# Substitutions in a nanobody designed against TusB

The target was the sulfurtransferase complex subunit TusB from a Deltaproteobacteria bacterium, possibly a single domain of it: MGTLFIFSKSPWIRRDMETWLPRVGENDQVMLIQDAVLALKKGSAAGISGRLSALRGRLWALEADLAARGLGPGGASVVDYAGAVELIAQARRVLAL

The starting binder was a 122-residue nanobody (VHH): QVQLQESGGGSVQPGGSLTLSCAASGYTSGIVAMGWFRQAPGKENEGVAAIDLRSGSTTYADSVKGRFTISRDNAKDTVYLRMNSLKPEDTAIYYCASIQRDRSGSYYNFYWGQGTQVTVSS

This is the structural model for those sequences.
């Protein structure tokens, strides 16, 4: 298992995803939490929507944060907090951004 | 900041039982989930069990389902891993992990302990 990249900030406020998504490799996974789940909403920056689509099967979103913002999962798999702990535990390294 | 302290590891014979505990201390009010992972020599980390502290929902690795139980002490920021019917394959260092929302609520912090050794040998 590779690196778990965790994004927490809105793509409308921060450019963390533009910086780090190009570094996500084939064995890596991405989890969106907090305002980062807004990246799954239509109209996100064009530079990240294509990269997120390429992560199908390796892209996760926290259920509580989707529900709090009235969002569906989009192309992401959904995890609760217990699932999030399991993703963290399986990763060789966790990078929280 | 949160500190995690594992305890309860040791040596047992196959078929034996152990209970691990993980106590969280420091700023604990934002902890939303806790769980366990393990690492055997020469192997990658394996998630074992986790509990969502808001809902009580639990998850287990297939390799431990029916033998291990994760639970929590509602009065403390402590979780337990009751391990029954232990096998040599369960030999590993067991680490506690936690997810916590920070004080601002802006992002999650991830913490893990130093680990506790479990050895199952005939």
């Amino acid at each position: 298992m590779g690196t778990l990249f965790i994004f927490s900030k809105s793509p409308w406020i921060r450019r963390d995803m533009e910086t780090w998504l190009p570094r996500v490799g084939e064995n890596d996974q991405v989890m969106l939490i907090q305002d980062a789940v807004l990246a799954l909403k239509k109209g996100s920056a064009a530079g990240i929507s294509g990269r997120l689509s390429a992560l199908r099967g390796r892209l996760w979103a926290l259920e509580a944060d989707l529900a709090a913002r009235g969002l569906g999962p989009g192309g992401a798999s959904v995890v609760d907090y217990a699932g999030a702990v399991e993703l963290i535990a399986q990763a060789r390294r966790v990078l929280a951004l | 900041q949160v500190q995690l302290q594992e305890s309860g590891g040791g040596s047992v014979q196959p078929g034996g039982s152990l209970t691990l505990s993980c106590a969280a201390s420091g700023y604990t009010s934002g902890i939303v989930a806790m769980g366990w992972f393990r690492q055997a020599p020469g192997k990658e980390n394996e998630g074992v069990a986790a509990i969502d502290l808001r809902s009580g929902s639990t998850t287990y690795a297939d390799s431990v389902k029916g033998r291990f139980t994760i639970s929590r002490d509602n009065a403390k920021d402590t979780v337990y891993l009751r391990m029954n019917s232990l096998k040599p394959e369960d030999t590993a260092i067991y680490y506690c992990a936690s997810i916590q929302r920070d004080r601002s609520g802006s992002y999650y912090n991830f913490y893990w302990g130093q680990g506790t050794q479990v050895t199952v040998s005939s």

The site on TusB lay along the helical stretch from Y81 to Q90, flanked by loop residues D80 and R92. Beside it were strand residues I6 and L62, loop residues K9, I33 and Q34, and D65 from another helix.

All structures and binding effects described here were computed, and none was measured. Residues are numbered sequentially along each chain, not by an antibody scheme. Each mutant was made from, and compared with, the best design so far, called the baseline. The first baseline was the starting nanobody, which the model could not place on TusB with confidence.

## 1. D52S

With D52S in the binder's CDR2, predicted affinity fell. Serine removed a negative charge and left a small hydroxyl group. Neither design had a reliable pose, so contacts could not explain the difference.

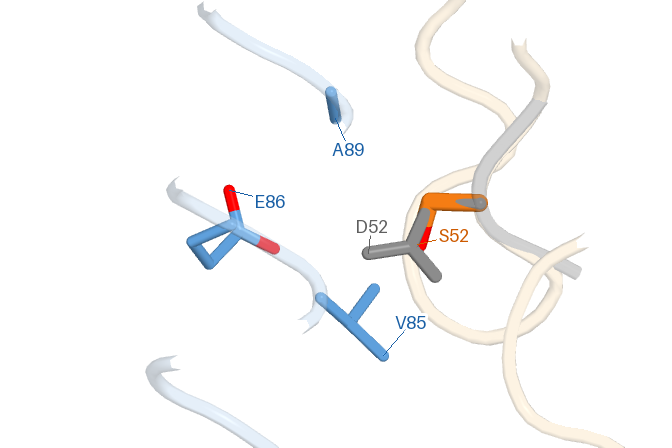
D52S near target V85, E86 and A89, with the old binder laid onto the new pose, the old side chain gray, the new one orange and target residues blue. Here and below, any dashes link polar atoms that lie close in one sampled model; the text follows the consensus of the predictions, so the two can differ.

## 2. A33P

The CDR1 substitution A33P was disfavored by the calculation. Proline restricts the backbone and removes an amide hydrogen, but with both poses uncertain, the cause remained unknown.

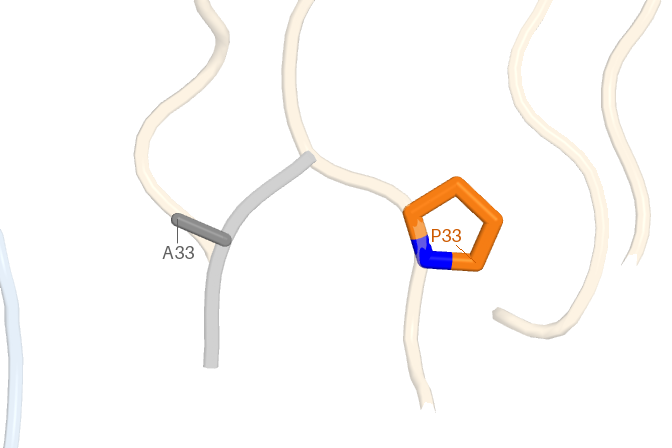
A33P, with the old binder laid onto the new pose and no target residue close enough to draw.

## 3. D52E

D52E gave a poorer predicted binder. Glutamate kept the CDR2 charge while extending it by one methylene. The placement stayed uncertain, leaving no contacts to interpret.

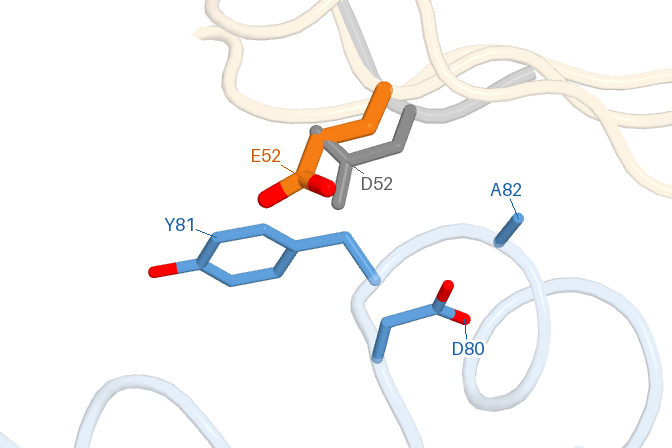
D52E with target D80, Y81 and A82.

## 4. D52V

Predicted affinity decreased with D52V. A branched, hydrophobic side chain at this CDR2 position did not settle the pose either, and the aspartate stayed.

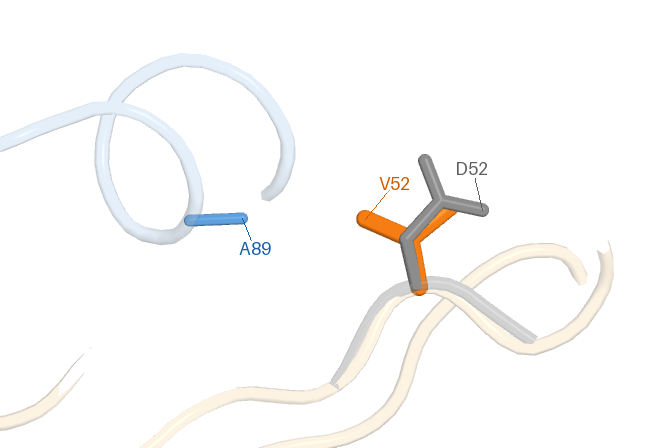
D52V near target A89, with the old binder laid onto the new pose.

## 5. A33R

The A33R mutant was less likely to bind, by the model. It put a long, positive side chain in place of a methyl group in CDR1, again without a dependable structure to explain the result.

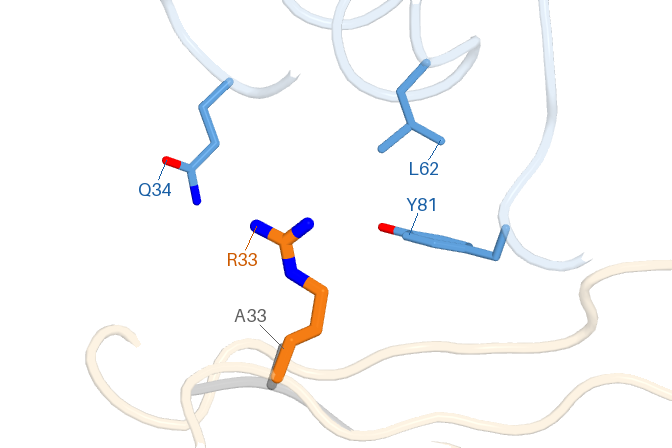
A33R near target Q34, L62 and Y81, with the old binder laid onto the new pose.

## 6. R101I

When R101I was made in CDR3, predicted affinity rose. The model now placed the nanobody with confidence, and I101 grazed target Y81. A compact hydrophobic group plausibly suited that aromatic neighbor better than a flexible, charged one, although so light a contact hardly explained the whole change. R101I entered the baseline.

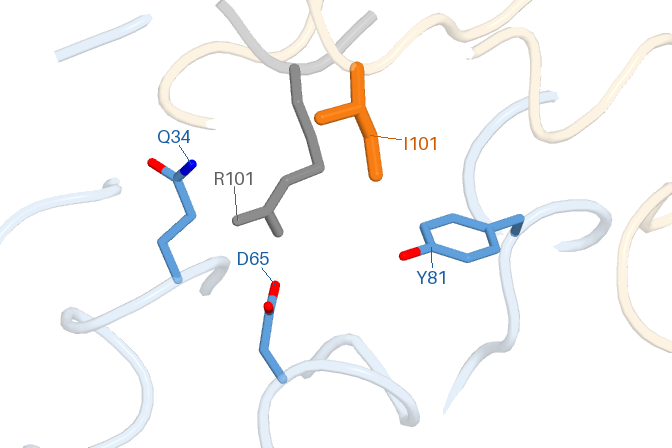
R101I with target Q34, D65 and Y81.

## 7. I51F and D52S

Together, the CDR2 substitutions I51F and D52S made predicted affinity fall sharply. In the baseline, I51 only brushed target A82. D52 lay against target Y81 and hydrogen-bonded to its backbone, despite being near the like charge of target D80.

The mutant had no reliable pose. Serine may have been too short for that bond, or phenylalanine too bulky for its position, and the pair could not be separated.

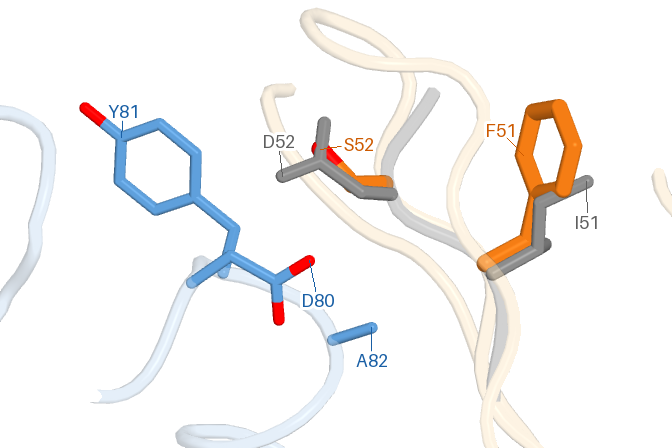
I51F and D52S with target D80, Y81 and A82.

## 8. T59R and A97N

Combining T59R in CDR2 with A97N in CDR3 produced a better predicted binder. T59 had rested on target A82, whereas R59 lay across A82 and G83 and formed a salt bridge with E86. Arginine's long stem can cover such small residues while its charged tip reaches an acid.

At binder position 97, a faint contact with target V85 became a hydrogen bond to that residue's backbone. Binder A33 also gained packing against V85. Either substitution, or both, could have supplied the benefit, and both were carried forward.

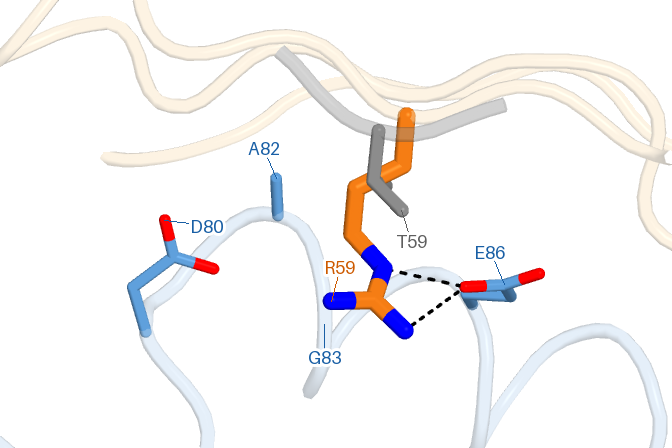
T59R with target D80, A82, G83 and E86.

## 9. S106T

S106T in CDR3 left predicted affinity essentially unchanged. Serine had made marginal contact with target Q34, and threonine made similarly marginal contact with Q34 and K9. The extra methyl apparently found little to bury, and the baseline kept serine.

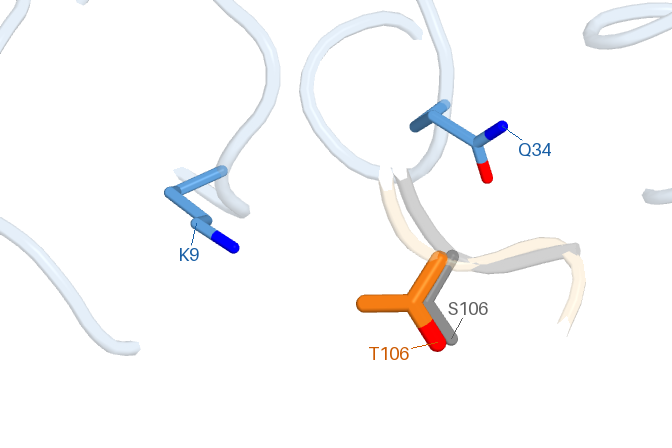
S106T with target K9 and Q34.

## 10. D52G and G105N

The pair D52G in CDR2 and G105N in CDR3 was strongly disfavored by the calculation. The model could no longer position the binder reliably. Glycine at 52 removed the side chain that had packed on target Y81 and bonded to its backbone. G105 had used its own backbone to hydrogen-bond to target Q34, perhaps in a conformation less suited to asparagine. Either change might have been responsible.

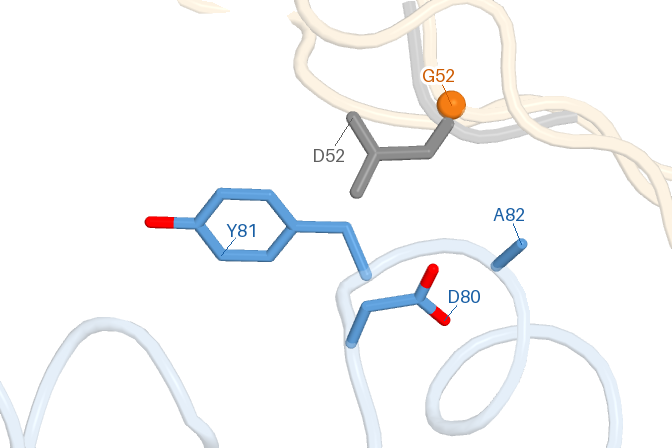
D52G with target D80, Y81 and A82, the mutant laid onto the earlier design's pose.

## 11. D52E

On the baseline carrying R101I, T59R and A97N, D52E caused a large decrease in predicted affinity. A well-defined pose gave way to an uncertain one although the charge was conserved. This suggested that aspartate's exact reach mattered for the hydrogen bond to the target's Y81 backbone. Together with the serine and valine mutants, it pointed to a need for both the right length and the right polar group.

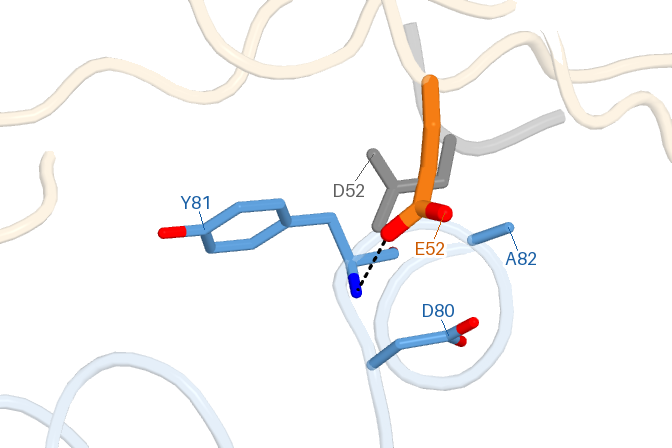
D52E with target D80, Y81 and A82.

## 12. Y108R

Y108R in CDR3 made binding less likely, by the model. The tyrosine had nestled among target I33, Q34, L62 and Y81, with a hydrogen bond to D65. Arginine kept contact with I33, packed against and hydrogen-bonded to target S8, and bonded to the backbone of target L97.

These new polar contacts apparently did not repay the loss of a ring that filled a largely hydrophobic patch while presenting a hydroxyl to an acid. Tyrosine was retained.

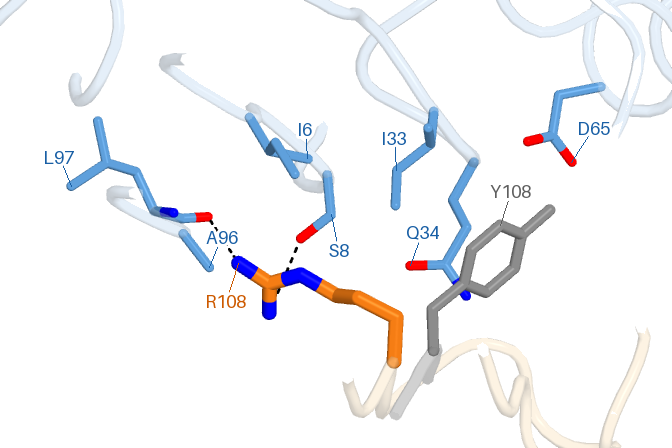
Y108R with target residues including S8, I33, Q34, D65 and L97.

## 13. R59Y

Predicted affinity fell steeply with R59Y in CDR2. Arginine had covered target A82 and G83 and paired with E86, while the mutant had no trustworthy placement. Tyrosine cannot form that salt bridge, so the result suggested that a long, positive side chain was valuable here.

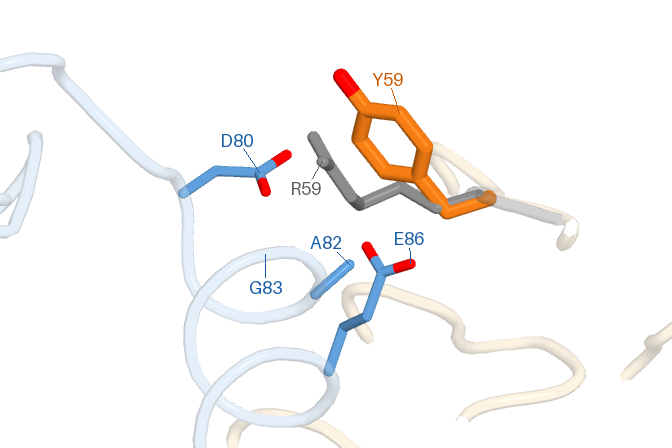
R59Y with target D80, A82, G83 and E86, the mutant laid onto the earlier design's pose.

## 14. R59L and Y108E

The mutant combining R59L in CDR2 and Y108E in CDR3 was a much poorer predicted binder. Its pose was unresolved. Leucine gave up the charge that had paired with target E86, while glutamate replaced the ring at 108 and could have brought a negative charge near target D65. Both were plausible costs, but their shares were unknown.

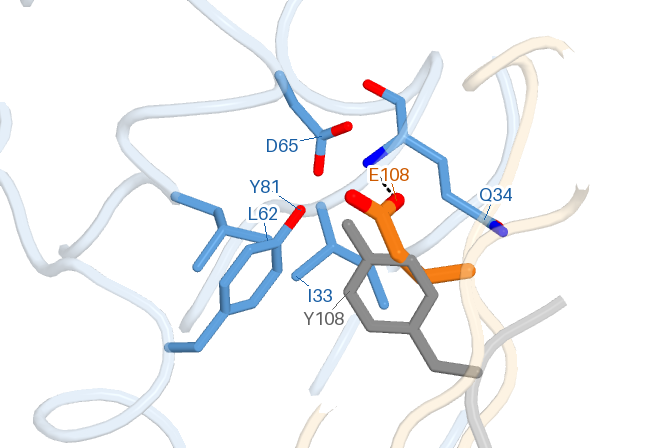
Y108E with target I33, Q34, L62, D65 and Y81.

## 15. A33G

With A33G in CDR1, predicted affinity increased greatly. Alanine had packed against target Y81 and V85, and glycine only skimmed them. Elsewhere, binder D52 gained packing against target D80.

Less contact at the substituted position thus accompanied a better prediction. Removing the methyl may have relieved crowding or freed the backbone, letting neighboring residues settle against the helix. That inference also fitted the earlier, less certain results for the larger proline and arginine. A33G joined the baseline.

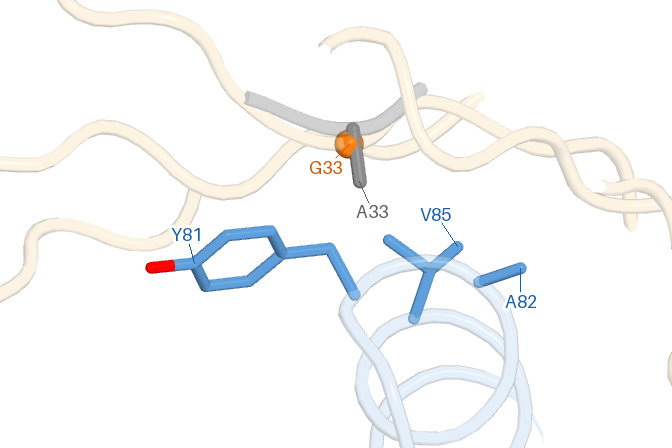
A33G with target Y81, A82 and V85.

## 16. A50Y

The calculation heavily disfavored A50Y in CDR2. Alanine had fitted against target A82 and V85. Tyrosine touched both and added Y81, but the whole pose shifted.

Binder F37 moved from target A89 to V85 and E86, and binder N45 lost its hydrogen bond to the A89 backbone. Binder R59 gained a salt bridge with target D80, and binder D52 no longer faced that like charge. Despite these apparent gains, the ring seemed to have pushed the nanobody out of a better overall fit. Alanine was kept.

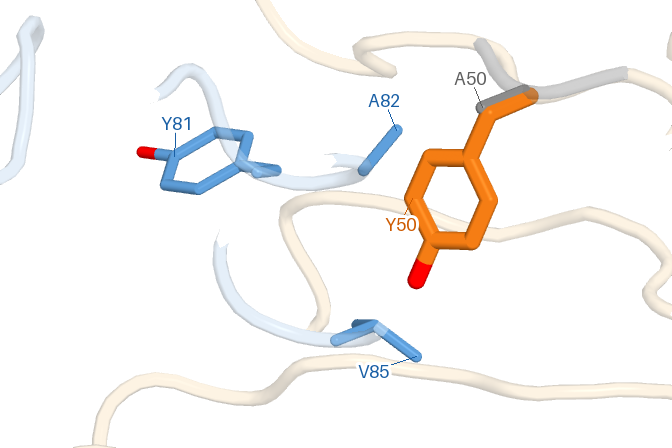
A50Y with target Y81, A82 and V85, the old binder laid onto the new pose.

## What the target favored

The best design was mutant 15, which carried A33G, T59R, A97N and R101I: QVQLQESGGGSVQPGGSLTLSCAASGYTSGIVGMGWFRQAPGKENEGVAAIDLRSGSTRYADSVKGRFTISRDNAKDTVYLRMNSLKPEDTAIYYCNSIQIDRSGSYYNFYWGQGTQVTVSS

It was a far better predicted binder than the starting nanobody, and its interface was modelled with confidence.

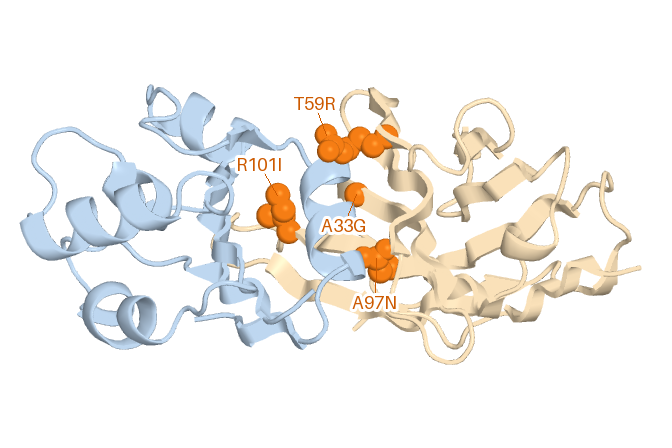
The final complex, with the target pale blue, the binder pale orange and side chains that differ from the start as orange spheres.

The predictions favored a close fit along the TusB helix, with small binder residues facing its Y81, A82 and V85: glycine at 33 and alanine at 50. Hydrophobic side chains surrounded them. Binder V32 and I101 met target Y81, I99 covered A84, V85 and I88, F110 met I6 and I88, and framework W112 and F37 rested on I88 and A89, respectively. Of these, only position 101 was varied.

The favored polar groups had specific partners. The binder's short D52 bonded to the target's Y81 backbone, and its long, positive R59 paired with E86. Binder N97, never tested alone, bonded to the V85 backbone. At 108, the model preferred tyrosine, with a ring for the patch around target I33, L62 and Y81 and a hydroxyl for D65. Further links ran from binder E44 to target R92, N45 to the A89 backbone, S57 to D80, and the G105 backbone to Q34.

The predictions argued against bulk at binder positions 33 and 50, charged replacements for Y108, loss of the positive charge at 59, and every tested replacement of D52, even though that aspartate sat beside another acid.